The target is biotin carboxylase, or possibly one domain of it, and the binder is an antibody Fv. All structures and binding changes here are computed predictions, and none has been confirmed by measurement.

Target sequence: MAEDVRAEMVSTVFQVVVSAGDEVKQGDTLVILESMKMEIPVIAEEPGRVTSIDVKVGDVIQQGDLIAVIS

Starting design: VH: QVQLVQSGAEVKKPGASVKVSCKASGYIFENSLLHWVRQAPGQRLEWMGWISIDNGVTRYSQKFQDRVTITRDTSTTTAYMELSSLRSEDTAVYYCALSVRLRKRLWIGIWGQGTMVTVSS VL: DIVMTQSPDSLAVSLGERATINCKSSQSLLQPKTGKNYLAWYQQKPGQPPNLLIYWASNRASGVPDRFSGSGSGTDFTLTISSLQAEDVAVYYCHQLAFSSYTFGGGTKVEIK

Numbering is sequential along each chain shown. Binder residues are marked VH or VL, and unmarked residues belong to the target. Each mutant is made from, and compared with, the best design so far, called the template.

The starting Fv sits on a surface made largely of strands. VH CDR-H1 lies by Q15, V16 and S19, and CDR-H2 by F14, E34 and V57. In CDR-H3, VH R101 and VH R105 form salt bridges with D22 and E39, respectively. VL CDR-L1 gathers around P41, while CDR-L3 runs along K37 to E39 and reaches F14.

## VH 30 and VL 31

True or false: E to S at VH position 30, with Q to Y at VL position 31, changes predicted binding very little. False; it deteriorates.

The short serine only grazes S19, where glutamate made a hydrogen bond. Tyrosine still rests on P41 but lacks glutamine's hydrogen bond to the E39 backbone, and neighbouring VL K33 and VL T34 lose hold of P41. The ring may unsettle CDR-L1, though either mutation could be responsible.

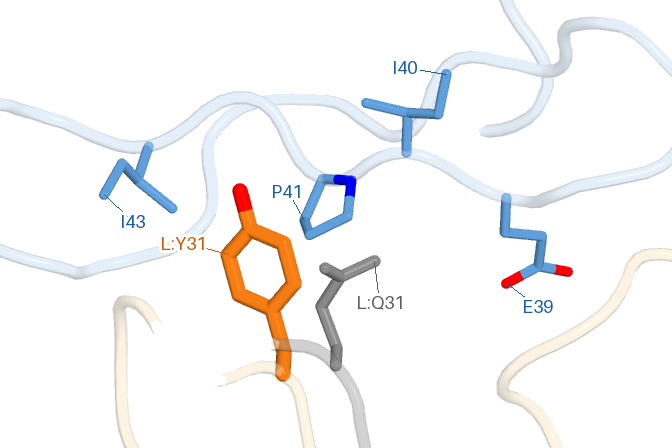
Q to Y at VL position 31 near E39 and P41, with the old side chain in gray, the new in orange and target residues in blue. Throughout, dashed lines are the polar contacts of just the one model drawn; the text goes by what most predictions agree on, which may be fewer bonds.

## VL 33 and VL 34

Weaker or stronger in the prediction: the binder with K to R at VL position 33 and T to S at VL position 34? Weaker.

Both original CDR-L1 residues lie against P41, and the lysine also hydrogen-bonds to its backbone. Arginine keeps only the contact with I43, while serine, lacking threonine's methyl, makes no lasting contact. VL Q31 and VL A98 also lose their hydrogen bonds to the E39 backbone, suggesting that even conservative swaps can loosen this edge.

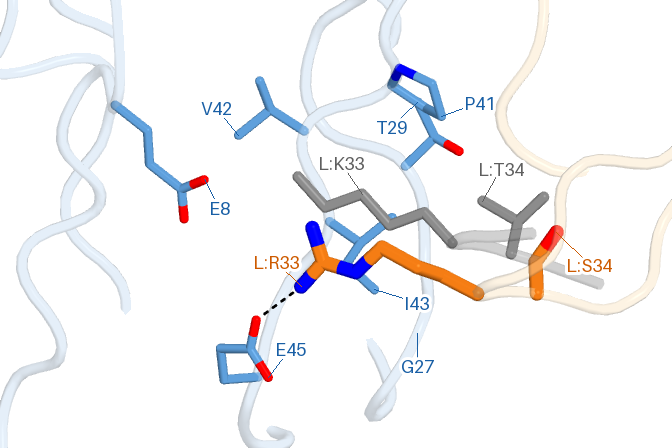
K to R at VL position 33 and T to S at VL position 34, near P41 and I43.

## VL 100

Is predicted binding impaired by S to R at VL position 100? Yes, impaired.

This CDR-L3 serine nestles against F14 and E34, hydrogen-bonding to E34 and the K37 backbone. Arginine gains a salt bridge with E34 but gives up F14 and K37, and contacts elsewhere shift. Charge pairing apparently cannot replace the close fit of a small hydroxyl side chain.

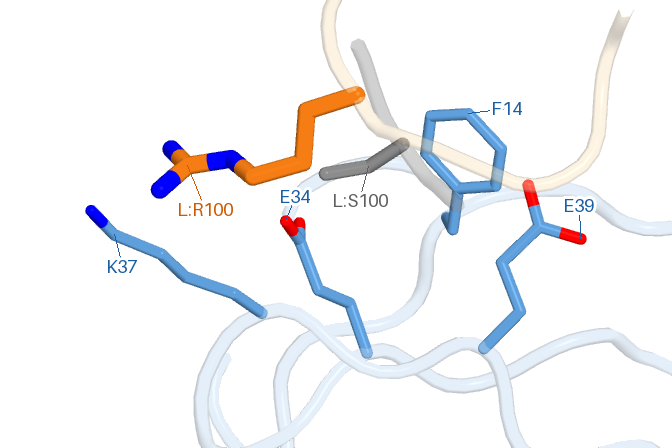
S to R at VL position 100, beside F14, E34 and K37.

## VH 33 and VL 31

True or false: L to Y at VH position 33, with Q to V at VL position 31, would boost predicted affinity. False; it falls steeply.

The mutant has no reliable pose, so its contacts are unknown. Tyrosine may crowd Q15, where the CDR-H1 leucine sits, and valine cannot supply a side-chain hydrogen bond to the E39 backbone. Their effects cannot be separated.

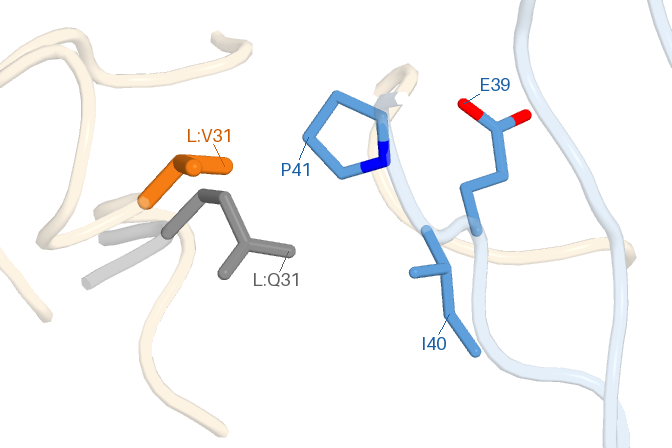
Q to V at VL position 31 near E39 and P41, with the mutant laid over the template's pose.

## VH 52

Is the mutant with S to W at VH position 52 predicted to bind worse than the template? Yes, far worse.

In the template, this CDR-H2 serine lies against target V57. With tryptophan, the complex cannot be modelled with confidence. A site that fits serine probably has too little room for an indole.

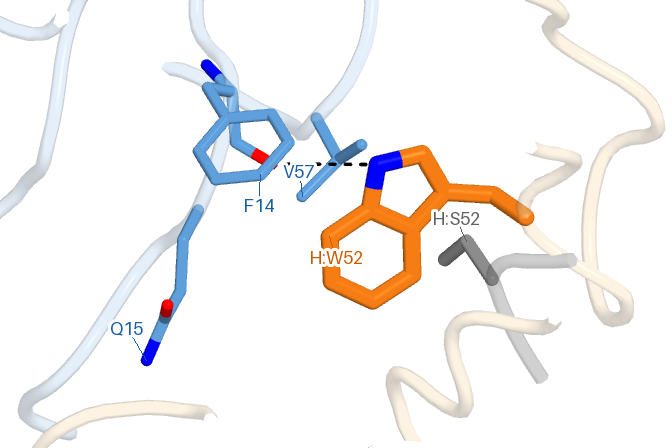
S to W at VH position 52, near target F14, Q15 and V57.

## VH 101 and VH 105

True or false: R to V at VH position 101, with R to T at VH position 105, changes predicted binding very little. True, and the template stays.

VH R101 pairs with D22 and holds V17, while VH R105 pairs with E39, hydrogen-bonds to Q15 and leans on I32. Their shorter replacements only brush the target. New contacts, VH F29 with V17 and a salt bridge from VH D54 to K56, may compensate. Alternatively, these arginine salt bridges may gain little over exposure to water.

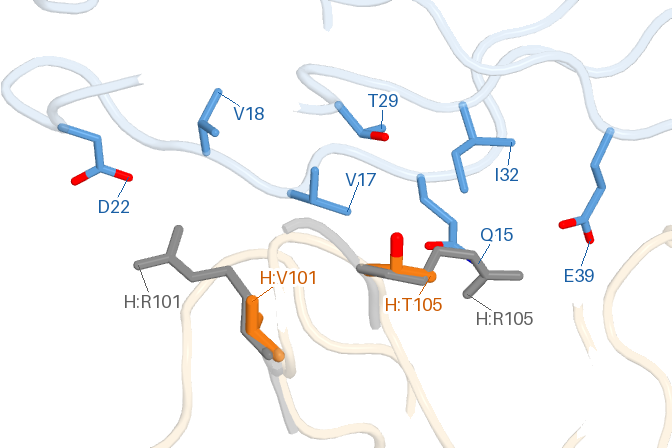
R to V at VH position 101 and R to T at VH position 105, near V17, D22, I32 and E39.

## VH 50 and VH 101

Weaker or stronger, as modelled: the binder with W to S at VH position 50 and R to F at VH position 101? Much weaker.

No dependable pose emerges. Serine removes the CDR-H2 ring covering F14 and target V57, and phenylalanine brings a rigid, uncharged ring to the site by D22. The previous mutant manages without VH R101, so the lost ring or the added bulk seems a likelier cause than the lost charge.

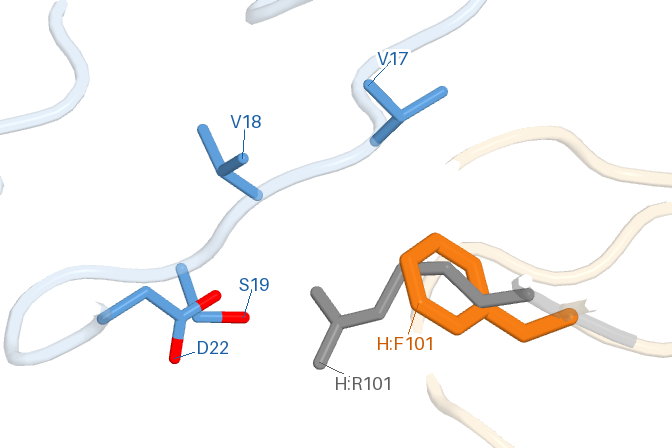
R to F at VH position 101, near V17 and D22.

## VL 31

Is modelled binding impaired by Q to W at VL position 31? Yes, severely.

The binder no longer finds a convincing position. Glutamine's slender side chain lies along P41 while its amide can reach the E39 backbone, a fit that tryptophan probably cannot reproduce. Because this mutation comes alone, it shows that the position itself is sensitive.

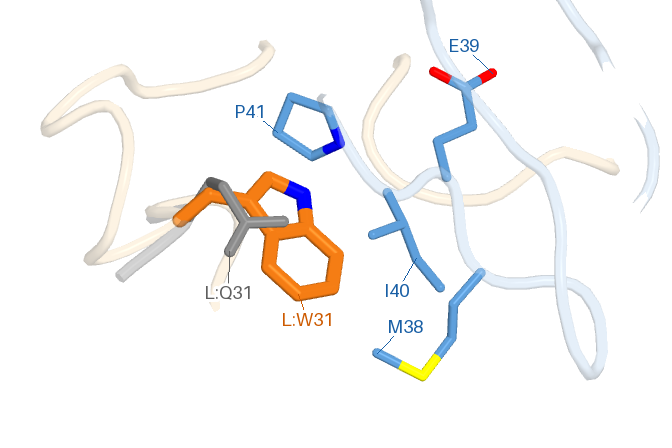
Q to W at VL position 31, beside target residues M38 to P41.

## VH 55 and VL 102

True or false: N to D at VH position 55, with Y to K at VL position 102, would raise predicted affinity. False; it drops sharply.

The mutant's placement is uncertain. In the template, the CDR-H2 asparagine hydrogen-bonds to the backbone of target V57, and aspartate cannot donate such a bond as an amide can. The CDR-L3 tyrosine lies on F14 and hydrogen-bonds to Q15 and E39, a combination lysine is unlikely to match. Either loss could matter.

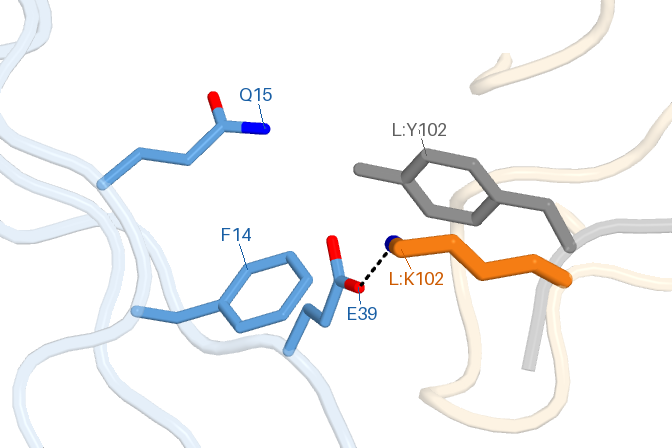
Y to K at VL position 102, near F14, Q15 and E39.

## VL 100 again

Is the mutant with S to G at VL position 100 expected to bind worse than the template? Yes, worse.

Glycine keeps none of serine's steady contacts with F14, E34 or K37, and VL A98 loses its backbone bond to E39. Since both arginine and glycine fall short, serine's size and hydroxyl together probably hold CDR-L3 in place.

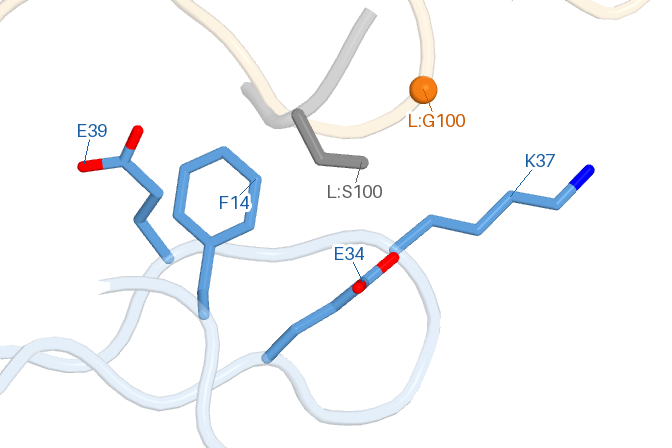
S to G at VL position 100, beside F14, E34 and K37.

## VH 29 and VH 104

True or false: F to S at VH position 29, with K to M at VH position 104, leaves predicted binding almost unchanged. False; it improves, and this mutant becomes the template.

Methionine keeps lysine's packing against V18 and D28 without the hydrogen bond to the E23 backbone, so the long chain may matter more than the charge. VH position 29 makes no steady contact either way. Nearby, VH N31 gains hydrogen bonds to S19 and the V18 backbone as VH E30 releases S19, and VH D54 pairs with K56. CDR-H1 may have settled better, but neither mutation can be credited alone.

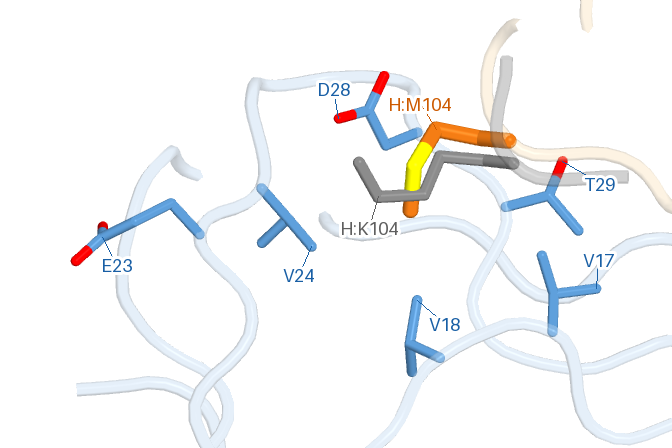
K to M at VH position 104, near V18, E23 and D28.

## VH 50 and VH 54

Weaker or stronger in the model: the binder with W to F at VH position 50 and D to G at VH position 54? Stronger, and both mutations are carried forward.

Phenylalanine stays on F14 but leaves target V57, and glycine gives up the salt bridge to K56. These losses do not explain the gain. A smaller ring or a more flexible CDR-H2 turn might fit better. Unlike the earlier serine, phenylalanine keeps an aromatic face against F14.

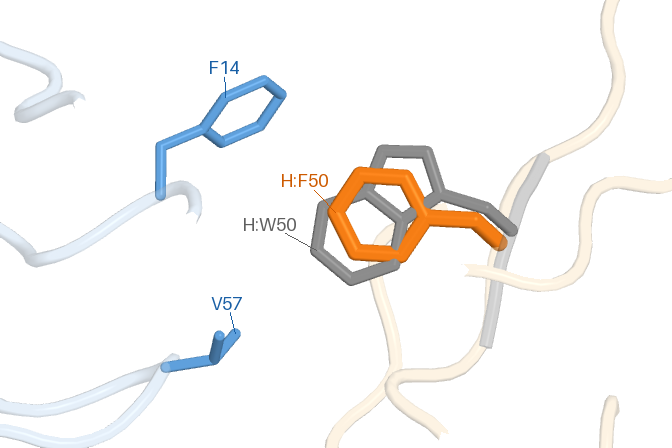
W to F at VH position 50, beside target F14 and V57.

## VH 31 and VL 97

Is predicted binding impaired by N to G at VH position 31 together with L to F at VL position 97? Yes, greatly.

The prediction yields no trustworthy pose. Glycine removes the side chain with which VH N31 can engage V16, V18 and S19. The CDR-L3 leucine only skims E39, but a larger ring could distort its loop, so the cause remains open.

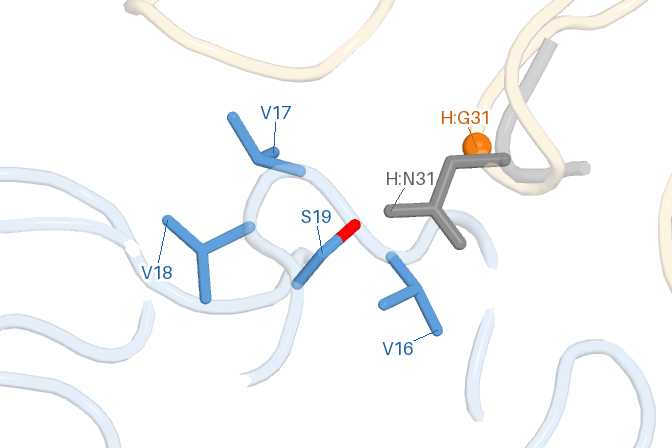
N to G at VH position 31 near V16, V18 and S19, with the mutant laid over the template's pose.

## VH 59 and VL 31

True or false: R to I at VH position 59, with Q to N at VL position 31, would boost computed affinity. False; it goes far down.

Isoleucine keeps the CDR-H2 contact with F14 but cannot pair with E34. Asparagine stays on P41 yet, one carbon shorter than glutamine, misses the E39 backbone. VH gains some packing at K56 and target V57 but loses some along Q15 to V17. Either missing polar contact could underlie the drop.

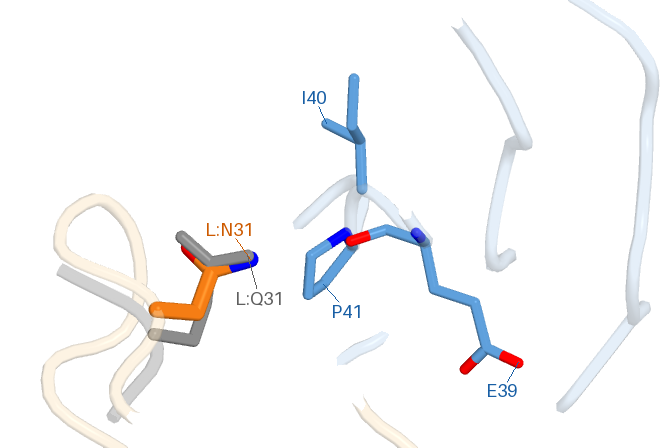
Q to N at VL position 31, near E39 and P41.

## VL 38

Is the mutant with Y to E at VL position 38 predicted to bind worse than the template? No, it is better, and it becomes the template.

The CDR-L1 tyrosine only grazes P41, and glutamate makes no steady target contact. Elsewhere, VH R105 loses its hydrogen bond to Q15. The contacts do not account for the improvement, which may arise within the antibody.

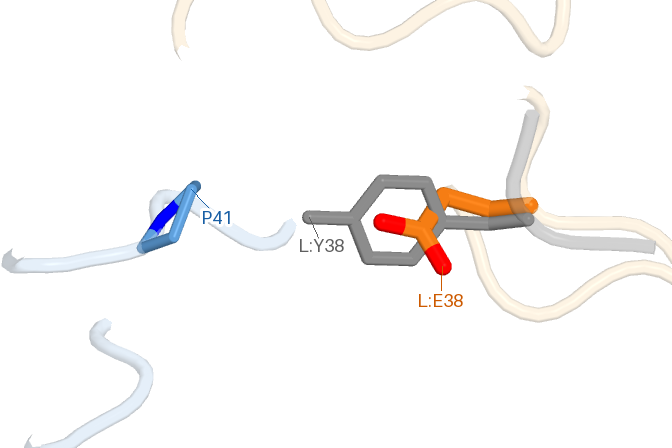
Y to E at VL position 38, near P41.

## The resulting design

The best design overall carries F to S at VH position 29, W to F at 50, D to G at 54 and K to M at 104, plus Y to E at VL position 38. It has a confidently modelled interface and is predicted to bind far better than the starting design.

Final design: VH: QVQLVQSGAEVKKPGASVKVSCKASGYISENSLLHWVRQAPGQRLEWMGFISIGNGVTRYSQKFQDRVTITRDTSTTTAYMELSSLRSEDTAVYYCALSVRLRMRLWIGIWGQGTMVTVSS VL: DIVMTQSPDSLAVSLGERATINCKSSQSLLQPKTGKNELAWYQQKPGQPPNLLIYWASNRASGVPDRFSGSGSGTDFTLTISSLQAEDVAVYYCHQLAFSSYTFGGGTKVEIK

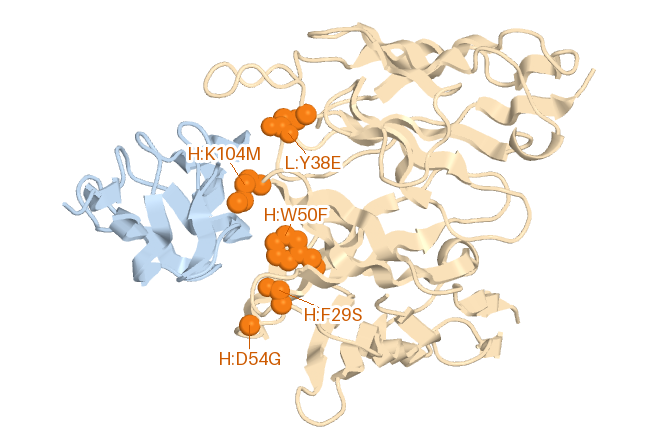
The whole final complex, with the target in pale blue, the binder in pale orange and side chains that differ from the start as orange spheres.

## What this target wants

The predictions favor precise polar fits along target K37 to P41: a small hydroxyl side chain at VL 100, and glutamine at VL 31, which combines packing on P41 with a bond to the E39 backbone. Beside target V57, VH 52 is best kept small.

Evidence from paired mutations is less certain. It favors an aromatic ring against F14 at VH 50 and VL 102, amides at VH 31 and VH 55, leucine at VH 33, arginine at VH 59 facing E34, and lysine and threonine at VL 33 and 34. Methionine suits VH 104, and glycine is accepted at VH 54. Glutamate is favored at VL 38, for reasons that remain unclear.

The predictions argue against large rings at VL 31 or VH 52, and against enlarging or removing the side chain at VL 100. They also discourage judging a design by its salt bridges, since those from VH 54, VH 101 and VH 105 can be given up in mutants predicted to bind as well or better.